User: A glutamine on a helix of Ribonuclease VapC touches both CDR1 and CDR3 of this nanobody.

The target is: MIILDTNVISELMRGGSAEITRWLASVRGDDLHTTVITRAEIGYGIARLPDGRRRDQLRGRARTVFAQIADRTLSLDVAAADRYGELVAARERSGRPISAPGAQIASIAFVHGATVATRNTADFADCGVDVVNPFAA

The starting nanobody is: QVQLQESGGGLVQAGGSLRLSCAASGSTSKFLGMGWYRQAPGKQRELVAVIFLGIPNYADSVKGRFTISRDNAKNTVYLQMDSLRPEDTAVYYCNALSLGGSRSNYWGQGTQVTVSS

Folding the sequences together gives this model.
């Protein structure tokens, strides 16, 4: 199970890169997941853009991506919510605070035993989850 | 079931041109991207070019020489290969990418491109 972080989904919406395309060719489609947290962040990022062709294109691309992964879009359930407090507190104690959306994604990944795919592997360090950077190829 | 069929390979002199085609059949509403990989003898398969959500990306070794295009109505991707070099000699494989279903990608059987000095 692999959870695509918000920055990975954002890159796909921009048409990807050679690196992310190679990485997608190396993984199973049914392993690929995202979260309602990422869906919310992408929706906000598009909604705040000015009216115009660029916003409309990004909205259409987001709909296409999310429609393909809808059955594998994970929620912040009670188990993930119970993990969240310990995760955030541990990162604060170590002087490496984590954002609320990042902590929610990490908590979902933890309770599913999932790997987080992200451009910024340091954002998920010491969250009790495996991390991969699809862009480092 | 999805099937990818390549055509357009062959033998050409250095500096020449070829146009590869790949037609997809079956469910194509699940493809976010289509493109081309190549494999030379004794080497690993490498990305050549891809169109993902309508945006082309190229390997550095082919930028400015190769052009990828896609006809969504025909579910066909094309690779125009110009200024061919002996180093471009390989089997070229069509690839289609999806986030849906049990497979993230689909492969054609390949077409041989040979560039002679």
């Amino acid at each position: 199970m692999i959870i695509l972080d918000t920055n990975v989904i954002s890159e796909l919406m921009r048409g990807g890169s050679a690196e992310i395309t190679r990485w997608l060719a190396s993984v199973r489609g049914d392993d690929l997941h995202t979260t309602v947290i990422t869906r919310a962040e992408i929706g906000y990022g598009i909604a705040r853009l000015p009216d115009g062709r660029r916003r409309d294109q990004l909205r259409g691309r987001a709909r296409t991506v999310f429609a393909q992964i809808a059955d594998r879009t994970l929620s912040l359930d009670v188990a993930a919510a119970d993990r969240y407090g310990e995760l955030v507190a541990a990162r604060e104690r170590s002087g490496r605070p984590i954002s609320a959306p990042g902590a929610q994604i990490a908590s979902i990944a933890f309770v599913h035993g999932a790997t987080v795919a992200t451009r910024n592997t340091a954002d998920f360090a010491d969250c009790g989850v495996d991390v991969v950077n699809p862009f480092a190829a | 079931q999805v099937q990818l069929q390549e055509s357009g390979g062959g033998l050409v002199q250095a500096g020449g041109s070829l146009r590869l085609s790949c037609a997809a059949s079956g469910s194509t509403s699940k493809f976010l991207g289509m493109g081309w990989y190549r494999q030379a003898p004794g080497k690993q398969r490498e990305l050549v070019a891809v169109i993902f959500l309508g945006i082309p990306n190229y390997a550095d070794s082919v930028k400015g020489r190769f052009t990828i295009s896609r006809d969504n109505a025909k579910n066909t991707v094309y690779l125009q290969m110009d200024s061919l070099r002996p180093e471009d000699t390989a089997v070229y494989y069509c690839n289609a990418l999806s986030l849906g279903g049990s497979r993230s990608n689909y492969w054609g059987q390949g077409t041989q491109v040979t560039v002679s000095s």

What surrounds that glutamine?

Advisor: That is target Q68, which hydrogen-bonds with binder K30, S98 and L99. CDR2 lies against target L12 to G15, T21 and R61, while CDR3 also reaches L24 to D30 and R72. Numbering is sequential along each chain, not an antibody scheme. Every structure and binding outcome here comes from computation, not measurement.

User: Each round mutates the parent sequence, the best design so far. What happens with K30S, L32Y, V50N and L99A?

Advisor: The set is predicted to impair binding severely, so it is dropped. In the parent, binder K30, L32 and L99 all meet target Q68, and V50 rests against T21. The variant cannot be placed reliably, so its contacts are unknown and no single mutation can be blamed.

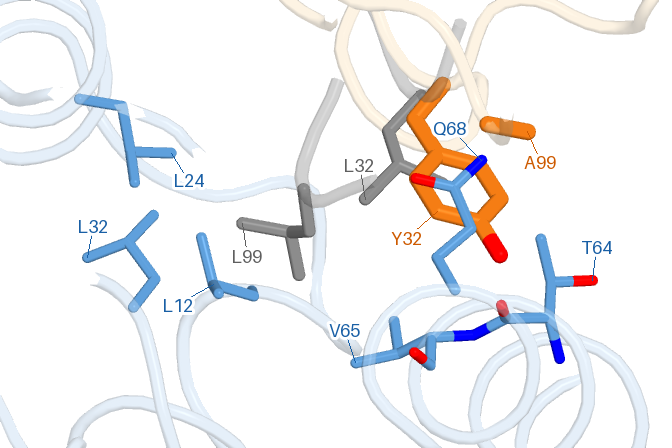
L99A and L32Y, laid onto the parent's pose near target L24 and Q68, with old side chains gray, new ones orange and target residues blue. Only one of the repeated predictions is pictured each time, with dashes for its possible hydrogen bonds; the discussion ignores those that don't recur across predictions.

User: And L32F alone?

Advisor: It is predicted to impair binding. This CDR1 side chain leaves target Q68 for L24. Binder L47 and F52 gain packing, but S98 loses its bond to Q68 and L53 its contact with target M13. The larger ring may disturb how its neighbors sit, and leucine stays.

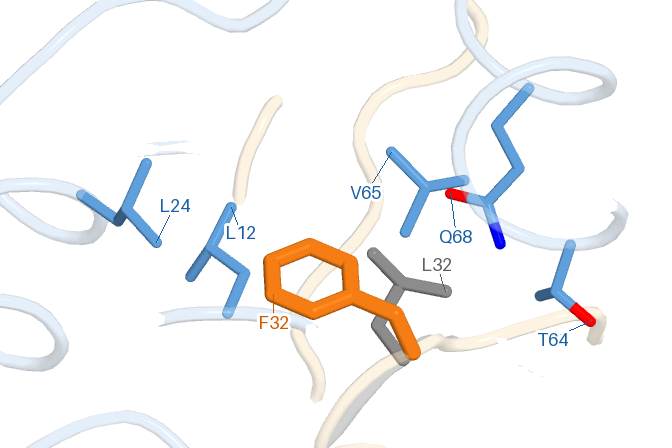
L32F with target L12, L24 and Q68.

User: What about F52L, I55F, S98T and S102V?

Advisor: Predicted binding is essentially unchanged, and the parent stands. In CDR2, L52 only grazes target L12 and G15, where phenylalanine packed, and F55 keeps isoleucine's contacts with R14, G15 and R61. In CDR3, T98 still bonds to target Q68, and V102 adds backbone bonds to G29 and D30. Gains and losses may cancel.

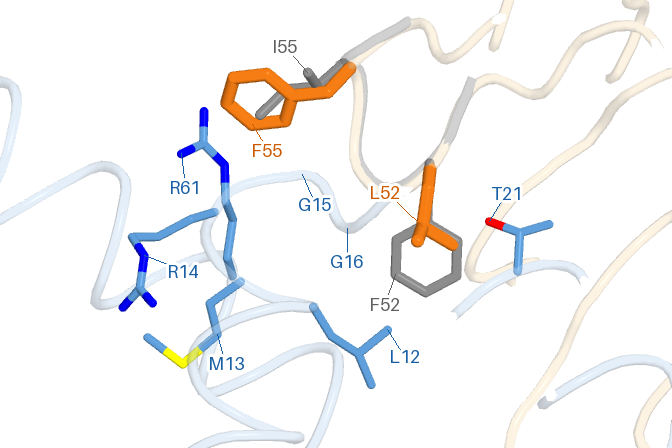
I55F and F52L with target L12, R14, G15 and R61.

User: How does L99W fare in CDR3?

Advisor: Tryptophan is predicted to impair binding and is not kept. It lies against target I69 and R72 and retains the backbone bond to R72, but both it and binder S98 lose their bonds to Q68. The added bulk seems to cost more than its packing returns.

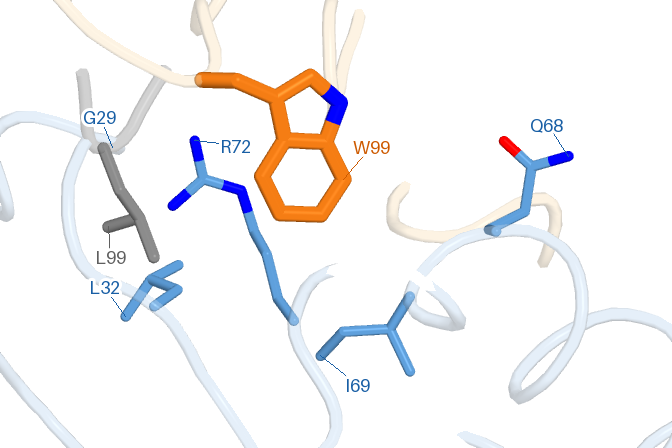
L99W near target Q68, I69 and R72, with the old binder laid onto the new pose.

User: Next come F52N, G100S, G101S and R103K.

Advisor: Together they are predicted to improve binding, giving a new parent sequence. Where F52 offered only packing, N52 hydrogen-bonds to target T21 and the G15 backbone. A small amide plausibly suits the exposed backbone of a glycine loop. Binder S100 now rests against Q68, S101 keeps the backbone bond to D30, and K103, like the arginine, just brushes G29. Binder N57 and S98 lose bonds, and the credit belongs to the set as a whole.

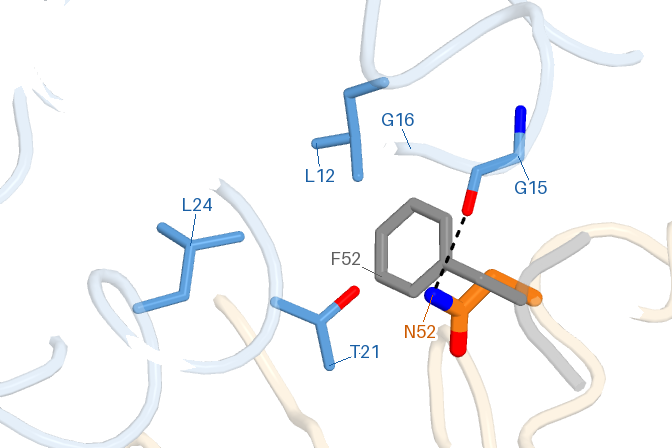
F52N with target L12, G15, G16 and T21.

User: What does G33L do in CDR1?

Advisor: It is predicted to improve binding and is carried forward. Glycine had no lasting contact, and leucine only skims target L24, so the benefit is probably indirect. Binder L32 replaces K30 in bonding to Q68 through its backbone, and framework Y37 and L47 gain contact with target A25 and R22. Leucine may stiffen or reseat the loop.

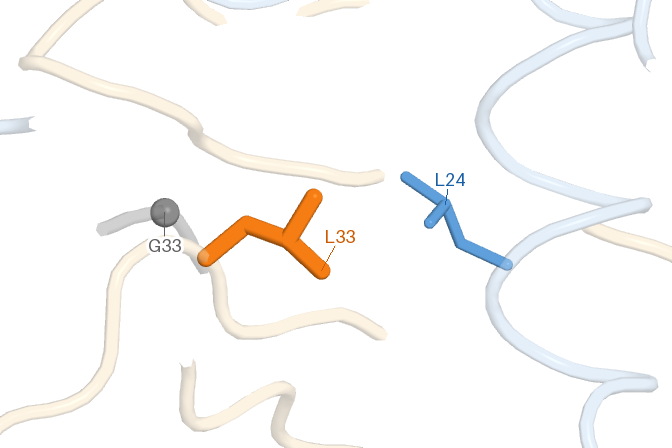
G33L beside target L24.

User: Then F31L, S100Y, S101W and S102N?

Advisor: These are predicted to impair binding heavily, and none is retained. In the current parent, binder S100 makes backbone bonds to target Q68 and R72, and S101 to R72. Y100 instead leans on A67 and Q68, and W101 hardly reaches G29 and D30. N102 gains contact with D30, while position 31 stays peripheral. Large rings may distort CDR3, though their effect is not isolated.

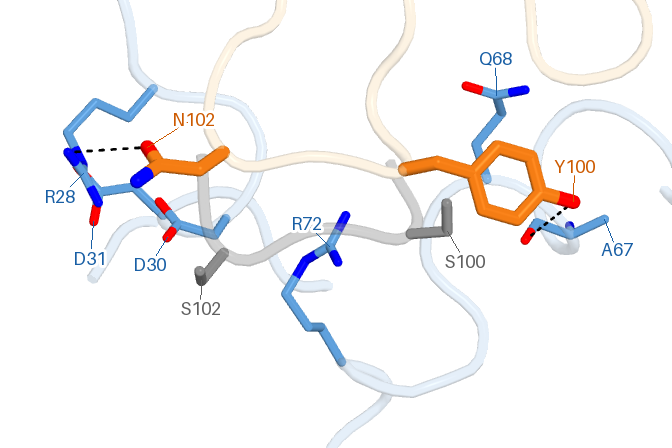
S100Y and S102N with target D30, A67, Q68 and R72.

User: And S102Q by itself?

Advisor: It makes no appreciable difference to predicted binding. Serine sits at the fringe of target D30, D31 and R72. The longer glutamine reaches D31 without an evident payoff, so serine remains.

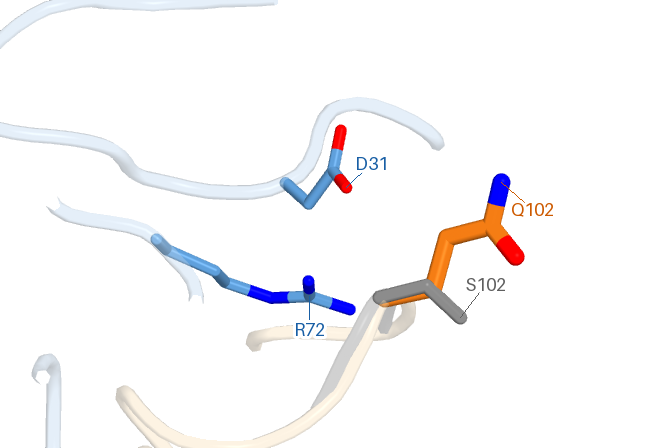
S102Q with target D31 and R72.

User: What of K30N, N52R, S98T and K103E?

Advisor: The combination is predicted to impair binding sharply and is discarded. No dependable pose emerges. Of the replaced residues, only N52 was closely engaged, bonding to the backbone of target L12 and G15. That makes the long arginine a suspect, but the other mutations could contribute.

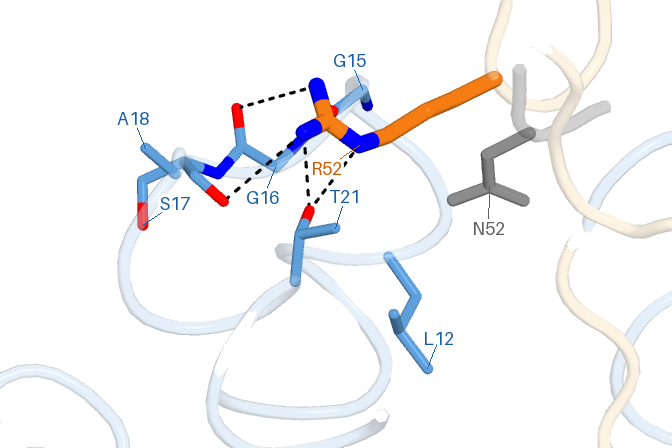
N52R with target L12, G15, G16 and T21.

User: How about F31I?

Advisor: Isoleucine is predicted to impair binding greatly, so phenylalanine stays. Both make only glancing contact with target Q68, which does not explain the loss. Elsewhere, binder L32 loses its bond to Q68, and S104 its bond to D30. The ring may support the binder's own loop structure.

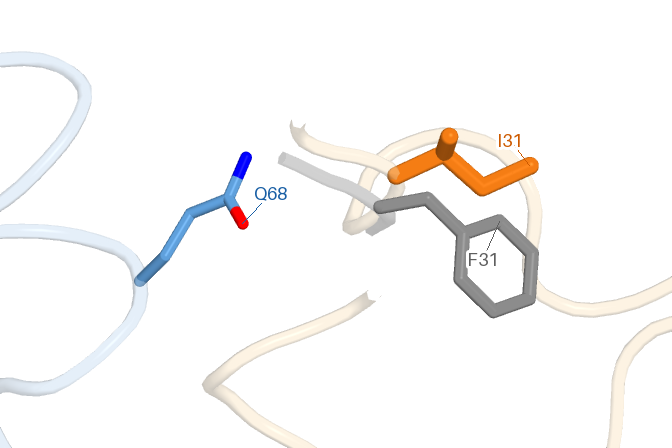
F31I beside target Q68.

User: And S100D?

Advisor: It is predicted to impair binding by a wide margin and is set aside. Aspartate keeps the backbone bond to target Q68 but loses the one to R72, and binder S104 lets go of D30. A nearby arginine does not guarantee a salt bridge, and the acidic target D30 and D31 may disfavor another negative charge on this loop.

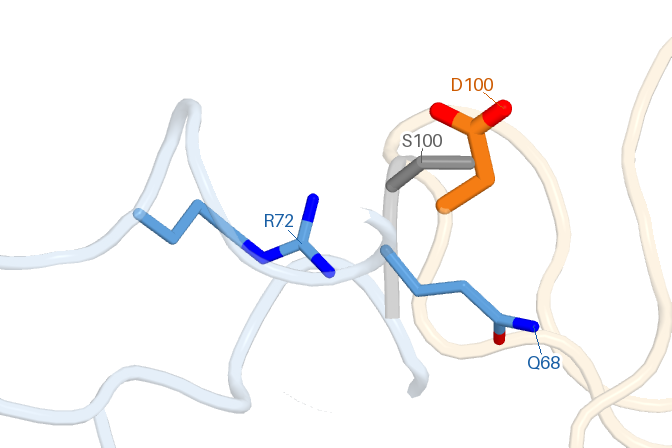
S100D with target Q68 and R72.

User: What does N52K bring?

Advisor: Lysine is predicted to impair binding strongly, and asparagine is kept. K52 bonds to target T21 and the backbone of G15, G16 and S17, but gives up the bond to L12. Binder L32 and Y37 also lose contacts. Enclosing a long, charged side chain may cost more than the new bonds repay, which would fit the arginine variant too.

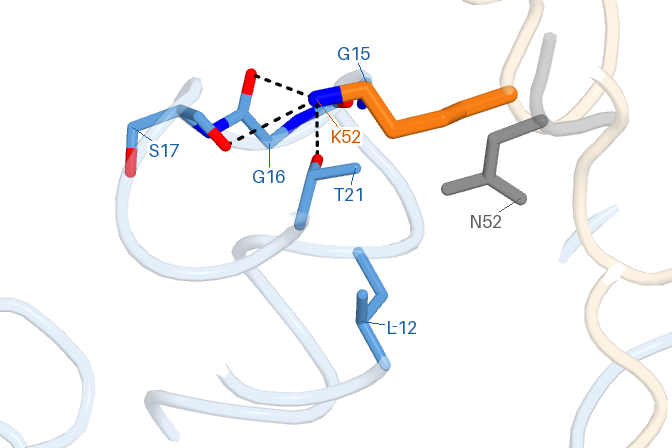
N52K with target L12, G15, G16, S17 and T21.

User: What about I55L?

Advisor: Predicted binding stays about level, so the parent is unchanged. Leucine keeps the contact with target G15 and adds R61. Along with the earlier phenylalanine variant, this suggests that the position tolerates various hydrophobic shapes.

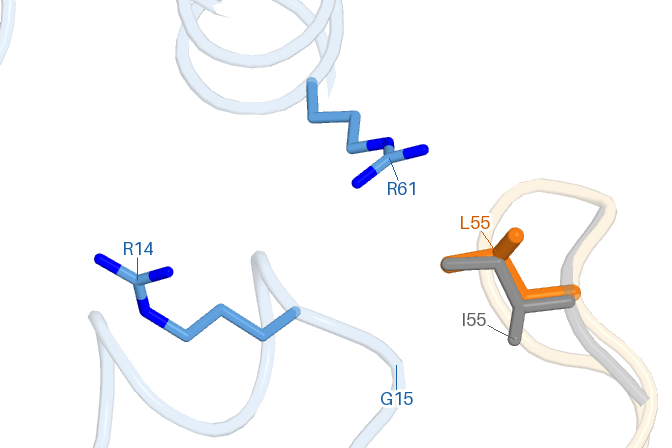
I55L with target R14, G15 and R61.

User: And F31L with S101I?

Advisor: The pair is predicted to impair binding markedly and is dropped. Binder I101 loses serine's backbone bond to target R72 and only brushes G29. L31 stays at the edge of Q68, while neighboring L32 loses its bond there. Either mutation could be responsible, though every variant lacking F31 has fared badly.

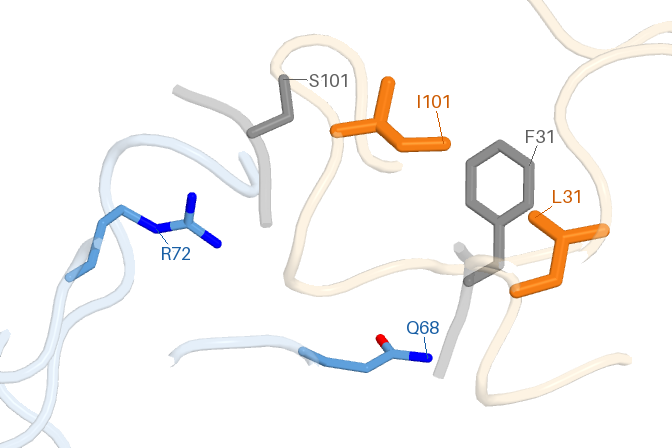
S101I and F31L with target Q68 and R72.

User: How does L53K do?

Advisor: It is predicted to impair binding substantially, so leucine remains. Binder L53 nestles against target M13, R61 and T64. Lysine gains a hydrogen bond to T64 but loses M13, and the whole pose shifts. A positive charge probably suits neither the greasy methionine nor the neighboring arginine.

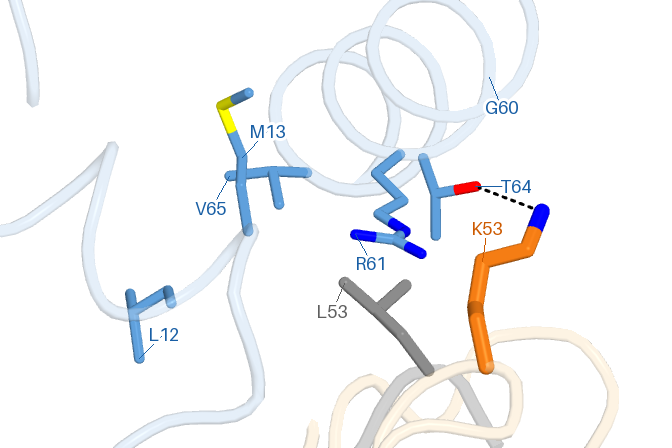
L53K with target M13, R61 and T64.

User: What about S102N and S104G?

Advisor: They are predicted to improve binding, and both are adopted. Where S102 was marginal, N102 makes backbone bonds with target G29 and D30, rests against D30 and hydrogen-bonds to R72. G104 gives up serine's bonds to the backbone of target D30 and L32, while binder L99 regains backbone bonds to Q68 and R72. Glycine may free the loop to settle differently, but neither mutation is tested alone, and S102N also appeared in a set that fared poorly.

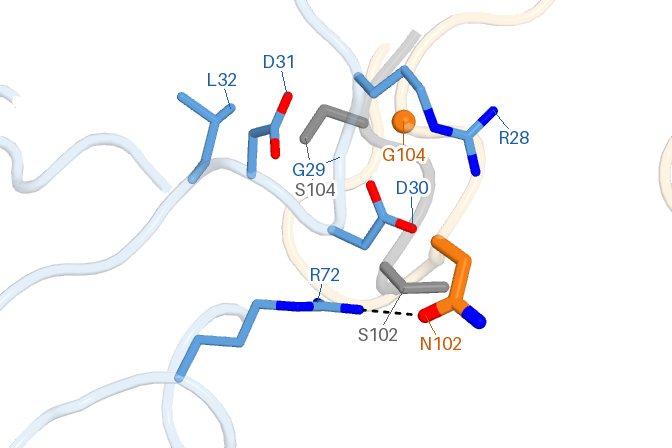
S102N and S104G with target G29, D30, L32 and R72.

User: Which design comes out best overall?

Advisor: The one just reached, carrying G33L, F52N, G100S, G101S, S102N, R103K and S104G. It has a confidently modelled interface and is predicted to bind far better than the start.

Its sequence is: QVQLQESGGGLVQAGGSLRLSCAASGSTSKFLLMGWYRQAPGKQRELVAVINLGIPNYADSVKGRFTISRDNAKNTVYLQMDSLRPEDTAVYYCNALSLSSNKGNYWGQGTQVTVSS

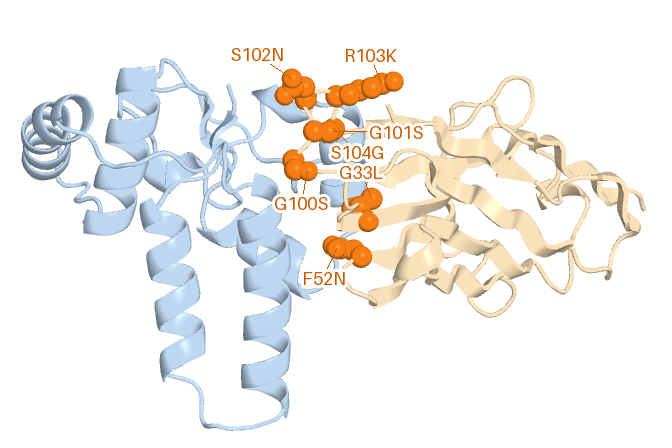
The whole final complex, with the target pale blue, the binder pale orange and side chains that differ from the start as orange spheres.

User: So what does this target want from a binder?

Advisor: The predictions favor a mostly hydrophobic CDR2 region with a small polar anchor. Binder N52 bonds to the backbone of target L12 and G15, L53 covers M13, R61 and T64, and a hydrophobic residue at 55 lies along R14, G15 and R61. Binder L47 and V50 cover target T21.

In CDR3, they favor compact residues that let the backbone do much of the bonding. Binder L99 and S100 hold target Q68 and R72, N102 and K103 engage the loop around G29, and N105 bonds to the backbone of L24 and V27. Serine at 101 and glycine at 104 complete that loop. In CDR1, K30 bonds to Q68, and F31, L32 and L33 are favored, probably for structural support.

The predictions argue against long positive side chains at binder positions 52 and 53, aspartate at 100, large rings at 32 and 99, and replacing F31. Bulk at 100 and 101 also looks unfavorable, though it appears only alongside other mutations.